# Designing a minibinder against a Panonychus citri IAP repeat protein

Binding a greasy patch edged with charges poses a chemical problem: a binder must exclude water from the nonpolar surface without stranding the polar groups beside it. Here the patch belonged to baculoviral IAP repeat-containing protein 7-B-like from Panonychus citri, and the binder was a helical protein of 64 residues.

Target sequence, possibly a single domain: MDESFDECGYKFIGSPSLYMYYHYSIDNIRNAYPNQLIYLSASERLETFCNWPRPEINVVKLSEAGFFYHGRGDKVICFHCNVCIHDWQLDDDPLVEHARYSPRCHFIYVKCGMEFIFKSVIAKRKPQVPKAVVPKDDRYKCKVCKEKEIECILNPCEHAVSCTDCILDKMNCPICQTHIKKVMRLSLID

Starting binder: GIIREIIKNYREMRRELHEAFMKYLEDRDEDDDEDEAYEAFRNFQRLKREYYEDFMRRLERVKQ

All structures and effects on binding described here came from computer prediction, not from experiment.

Initially, the binder's first helix (F21, M22, L25) and second helix (A37, Y38, F41, F44) covered a surface centred on the target's helical residues M114 and F118. Binder E19 and E26 formed salt bridges with target R104, in a neighbouring loop. Each round mutated the working design, the best so far, and was compared with it. Below, residues belong to the binder unless assigned to the target.

Round 1. With R4M, R14H and M22Q, predicted affinity fell sharply, and the binder could not be placed with confidence. In the first helix, R4 had made no stable contact, R14 had paired with target D190, and M22 had rested against target P103, R104 and M114. Either the lost positive charge or a polar amide in a greasy site could have been responsible.

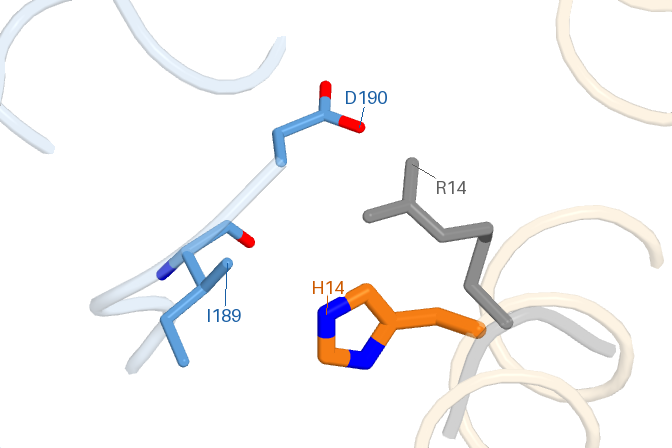
R14H near target I189 and D190, overlaid on the earlier pose, with the old side chain gray, the new one orange and target residues blue. Each close-up shows one of several predicted models, with close polar atoms joined by dashes; only those that persist from model to model count as bonds in the text.

Round 2. R11H, R15K and E26L left predicted affinity about the same. Position 11 exchanged a hydrogen bond to target S187 for a glancing contact with target D190, while K15 gained a salt bridge to target E149. L26 gave up the bridge to target R104 and leaned on target P103, and R28 left target I122. Gains and losses may have cancelled, and the mutations were not kept.

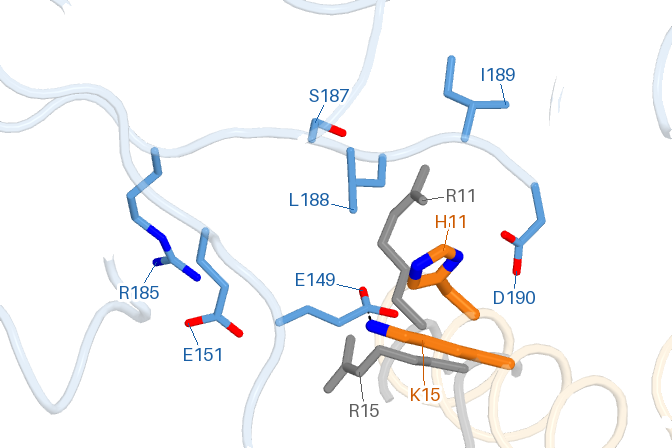
R11H and R15K with target E149, S187 and D190.

Round 3. After E30P, Y38E and F41Y, predicted affinity was essentially unchanged. P30, in the loop between the helices, lost contact with target R125. E38 still met target F118 but traded target I122 for a salt bridge to target K119. Y41 preserved the aromatic packing and added a hydrogen bond to the backbone of target E115. The new polar contacts brought no net benefit.

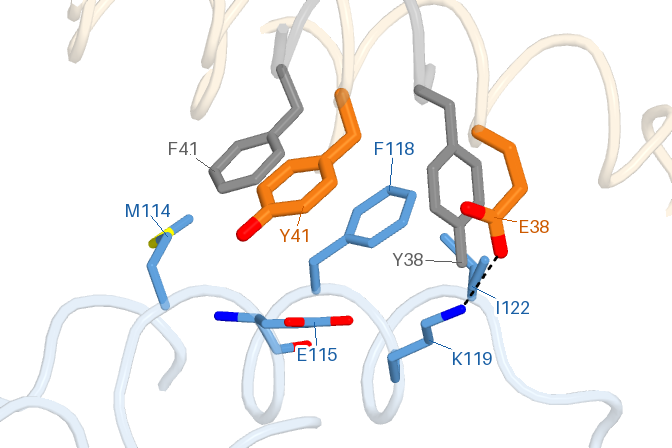
F41Y and Y38E with target E115, F118, K119 and I122.

Round 4. Predicted affinity was lower with R11V, E19D and R28H, and no reliable pose emerged. Valine could not supply R11's hydrogen bond to target S187, aspartate shortened the reach toward target R104, and histidine replaced the long chain that had lain on target I122. Their separate effects were unresolved.

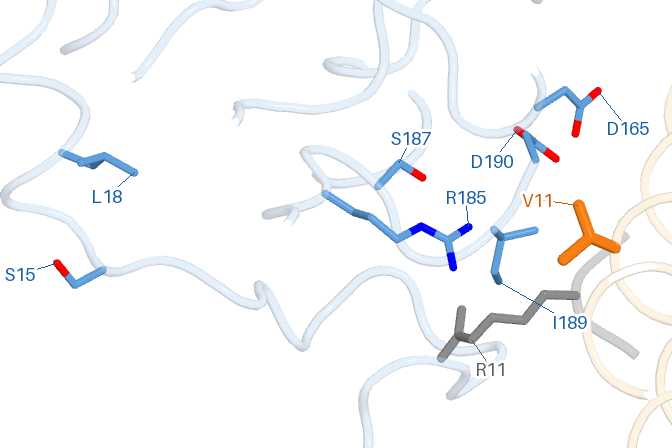
R11V with target R185, S187 and D190.

Round 5. R11Q and E30N made little difference to predicted affinity. As the binder shifted, Q11 only brushed target L188, and N30 grazed target V121 and R125. Together with round 2, this suggested that R11's hydrogen bond was dispensable.

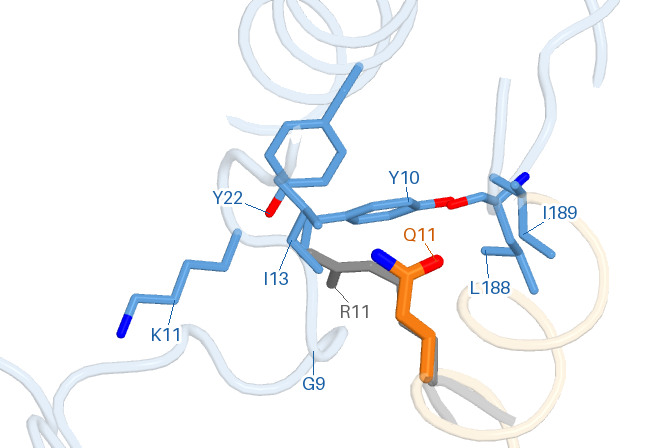
R11Q near target L188 and I189, with the old binder overlaid on the new pose.

Round 6. Predicted affinity held steady with D27E and E30P. Neither acid at position 27 engaged the target. Proline again removed the contact with target R125, while A37 moved against target I122. Position 30 appeared to contribute little.

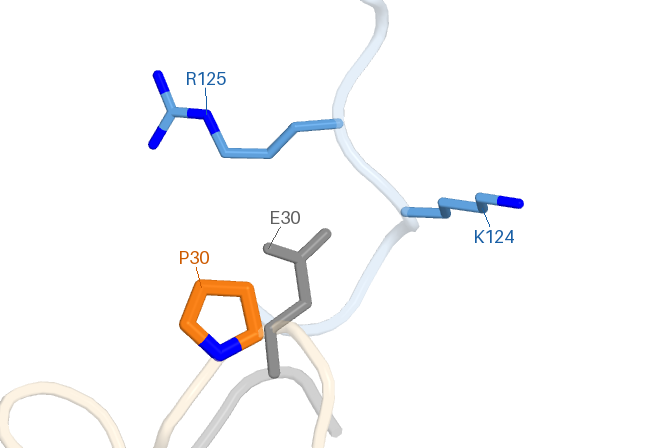
E30P beside target K124 and R125.

Round 7. K8Q and E19D also left predicted affinity level. Position 8 made no lasting contact in either form, and D19 retained the salt bridge to target R104 in an adjusted pose. The shorter acid was therefore tolerated here, making it a less likely cause of the loss in round 4.

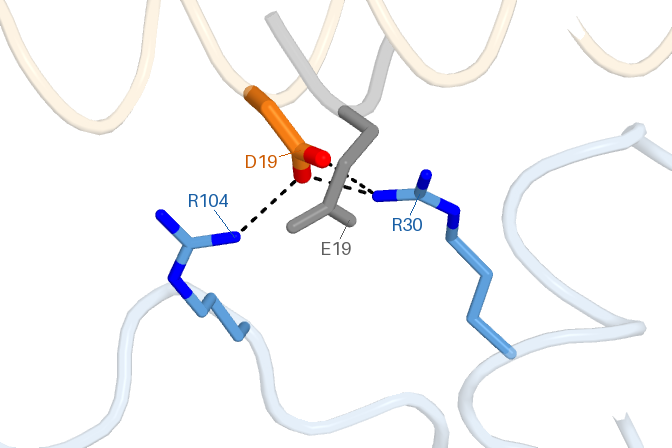
E19D with target R30 and R104.

Round 8. L25Q and E34N gave a much lower predicted affinity and left the binding position uncertain. L25 had nestled against target F118 and V121, whereas E34, in the second helix, had scarcely reached target I122. Position 25 was the likelier cause, since an amide buried among hydrocarbons loses its hydrogen bonds to water without replacement.

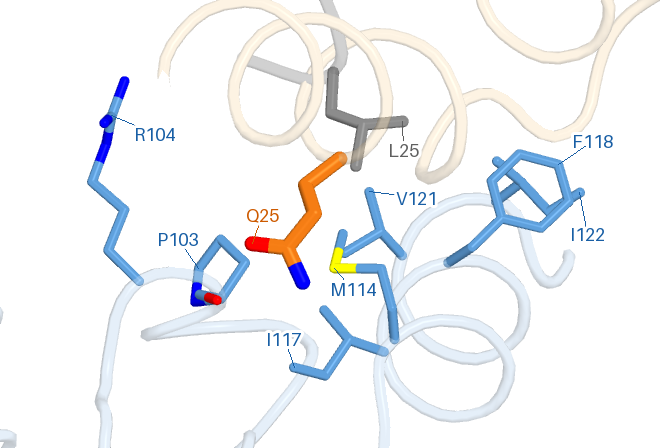
L25Q near target F118 and V121, overlaid on the earlier pose.

Round 9. Predicted affinity dropped steeply with L25S, E26Y and E30Q, again without a dependable pose. Small, polar serine could not fill leucine's place against target F118 and V121. Tyrosine also removed a charge partner of target R104, but positions 26 and 30 had tolerated other substitutions, so suspicion again fell on position 25.

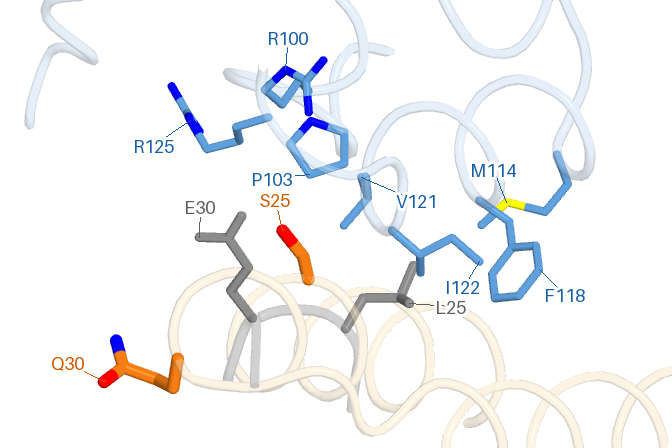
L25S and E30Q near target F118, V121 and R125, overlaid on the earlier pose.

Round 10. With I7A and F21L, predicted affinity barely moved. Position 7 lay outside the interface. L21 retained target M114 but lost target F118, while A37 gained target I122. A smaller hydrophobic residue seemed adequate at 21, though with no advantage to carry forward.

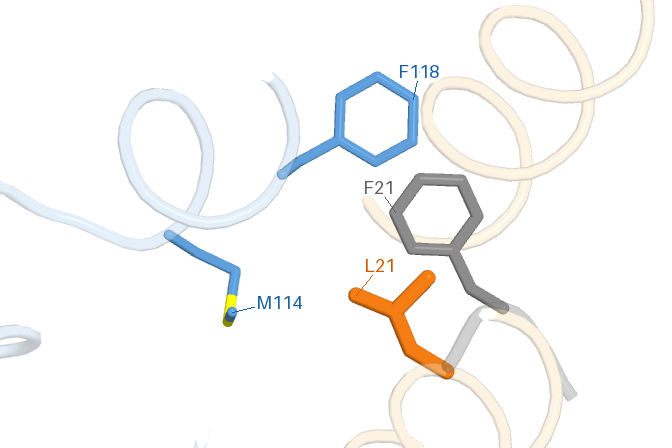
F21L with target M114 and F118.

Round 11. Y10H, R11H and M22Q produced a large fall in predicted affinity, and the model found no convincing placement. Y10 had only skimmed target D190, and R11H had been tolerated in round 2. M22Q was shared with round 1, which strengthened the inference that the site beside target P103 and M114 disfavoured a polar side chain.

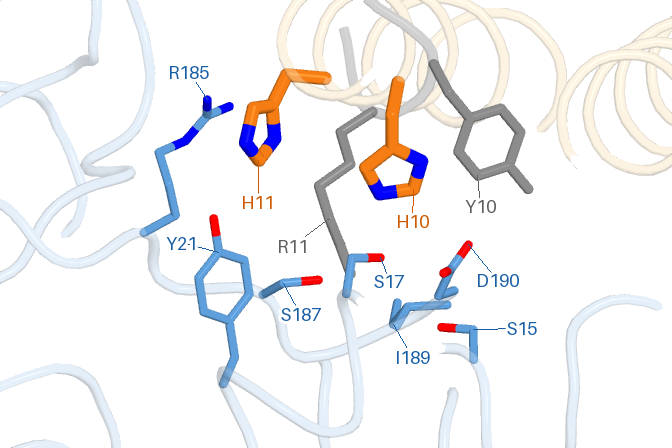
R11H and Y10H near target S187 and D190, overlaid on the earlier pose.

Round 12. Predicted affinity fell with K8D, M22W and E34F, and the pose became unreliable. Positions 8 and 34 had offered little or no contact. Tryptophan is largely nonpolar, but its rigid double ring may have been too bulky for methionine's place among target P103, R104 and M114.

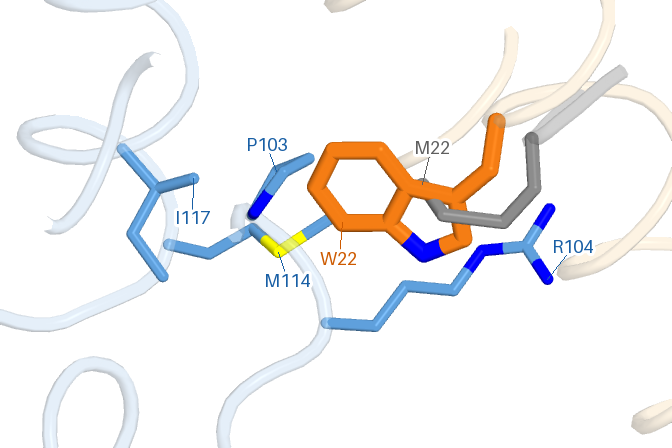
M22W with target P103, R104 and M114.

Round 13. Y10F, M22I and F44Y raised predicted affinity greatly, and this variant became the working design. F10 made no stable contact, I22 kept methionine's partners (target P103, R104 and M114), and Y44 stayed on target M114. The binder shifted, bringing H18 against target Y109 and M114. Compact, branched isoleucine may have allowed a closer fit, but no single mutation could be credited.

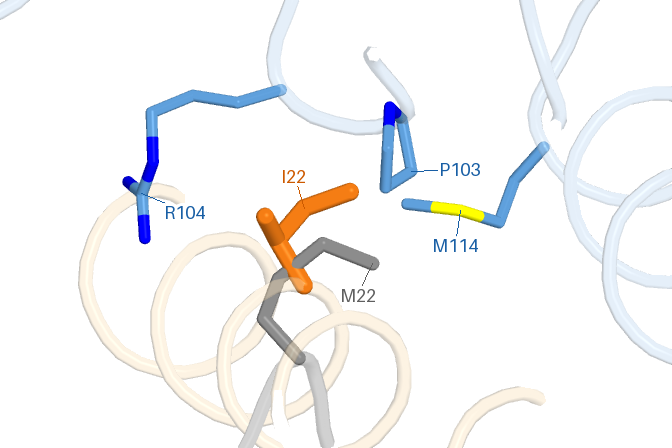
M22I with target P103, R104 and M114.

Round 14. Predicted affinity was far lower after E19K and L25N, with no trustworthy pose. Lysine put a positive charge where glutamate had paired with target R104, inviting repulsion. Asparagine brought another polar group to leucine's hydrophobic site, echoing rounds 8 and 9. Either could have been damaging.

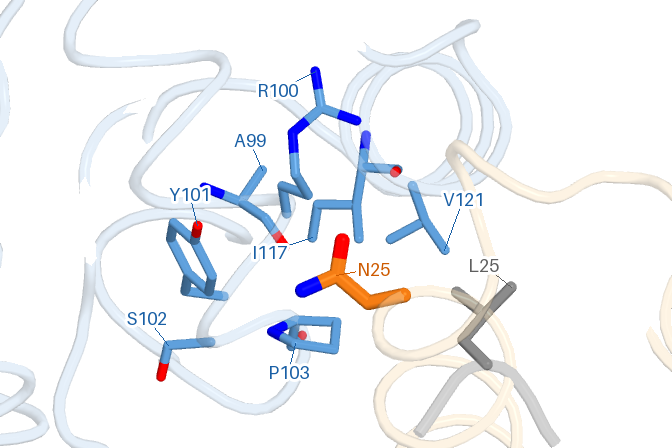
L25N near target P103, I117 and V121, overlaid on the earlier pose.

Round 15. R4V, E26M and Y44E lowered predicted affinity substantially. V4 lost a faint contact with target D190, and M26 lay against target P103 and R104 without the salt bridge. E44 hardly reached target M114, from which H18 also withdrew. Elsewhere, K8 paired with target D165, but R11 approached the like-charged target R185. Since leucine had been tolerated at 26, uncovering target M114 was the more plausible explanation.

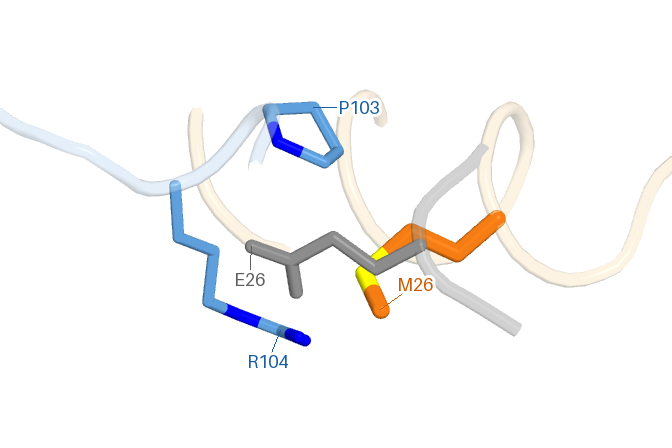
E26M with target P103 and R104.

Round 16. Predicted affinity rose with R11E and R28Y, and both joined the working design. Position 11 remained marginal, brushing target L188 instead of target D190. In the loop, R28 had by now been only grazing target I122, whereas Y28 lay against both target V121 and I122. The broad ring probably extended the hydrophobic interface, although the charge reversal at 11 may also have helped.

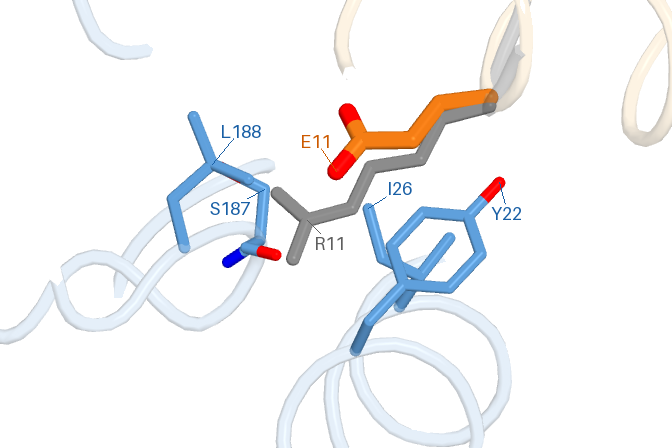
R11E near target S187 and L188, with the old binder overlaid on the new pose.

Round 17. K48F and Y52D, both in the second helix, sent predicted affinity sharply down. K48 had hydrogen-bonded to target Y109. F48 instead settled on target M114, while I22 and Y44 lost their hold on that residue, so the new ring may have displaced better packing. Position 52 touched the target in neither form, but aspartate could have destabilised the helix.

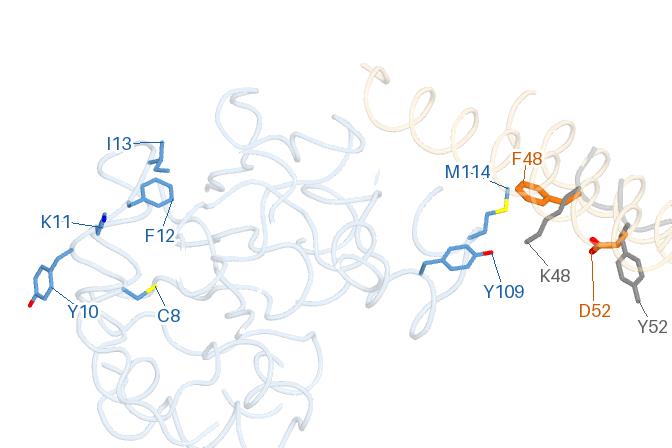
K48F and Y52D with target Y109 and M114.

Round 18. With R15D and Y28M, predicted affinity was lower. D15 lost arginine's slight contact with target E149, a residue that another acid would tend to repel. M28 kept target I122 but released target V121. This was consistent with a benefit from tyrosine's broad ring, although the two mutations were not separated.

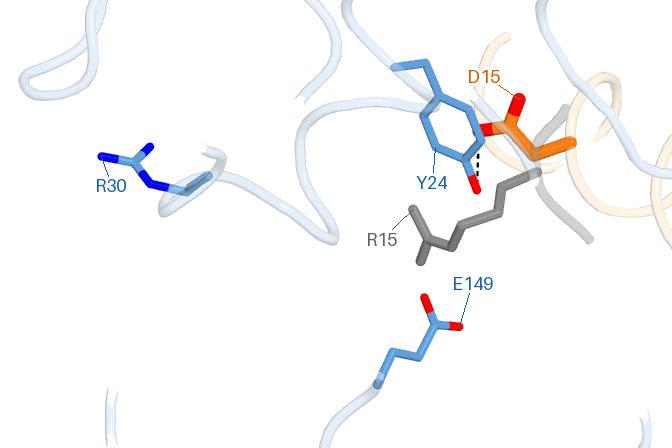
R15D with target Y24, R30 and E149.

The working design from round 16 was the best overall. It carried Y10F, R11E, M22I, R28Y and F44Y, and had a confidently modelled interface and a much higher predicted affinity than the starting binder.

Final binder: GIIREIIKNFEEMRRELHEAFIKYLEDYDEDDDEDEAYEAFRNYQRLKREYYEDFMRRLERVKQ

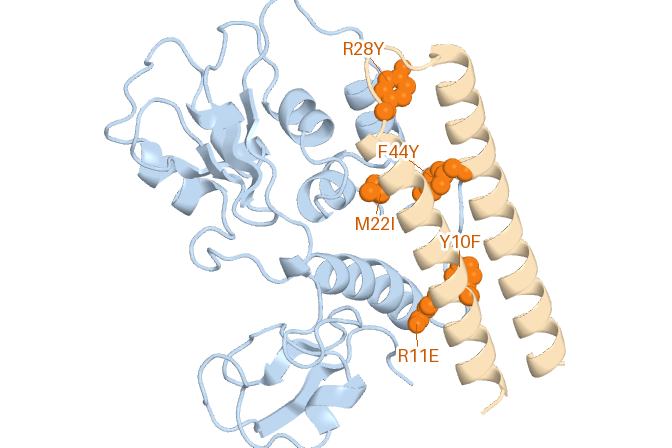
The final complex, with the target pale blue, the binder pale orange and side chains that differ from the start shown as orange spheres.

For this target, the predictions favoured continuous hydrophobic cover from target M114 through F118 to V121 and I122. Binder position 22 suited a medium-sized nonpolar residue, with isoleucine in the best design, and position 25 suited leucine. Aromatic residues at 21, 38, 41 and 44, helped by H18 and A37, completed the central surface, although leucine at 21 and glutamate at 38 were tolerated. Tyrosine at 28 extended the cover to its edge.

Around the rim, the predictions favoured keeping an acid at 19 opposite target R104, with E26 as a more replaceable partner, and lysine at 48 to hydrogen-bond with target Y109. Positions 11 and 30 were comparatively permissive. The changes to avoid were polar residues at 22 or 25, tryptophan at 22, a positive charge at 19, an acid at 44 and an added ring at 48. Because mutations were always tested in groups, these preferences remain inferences, best supported at 22 and 25.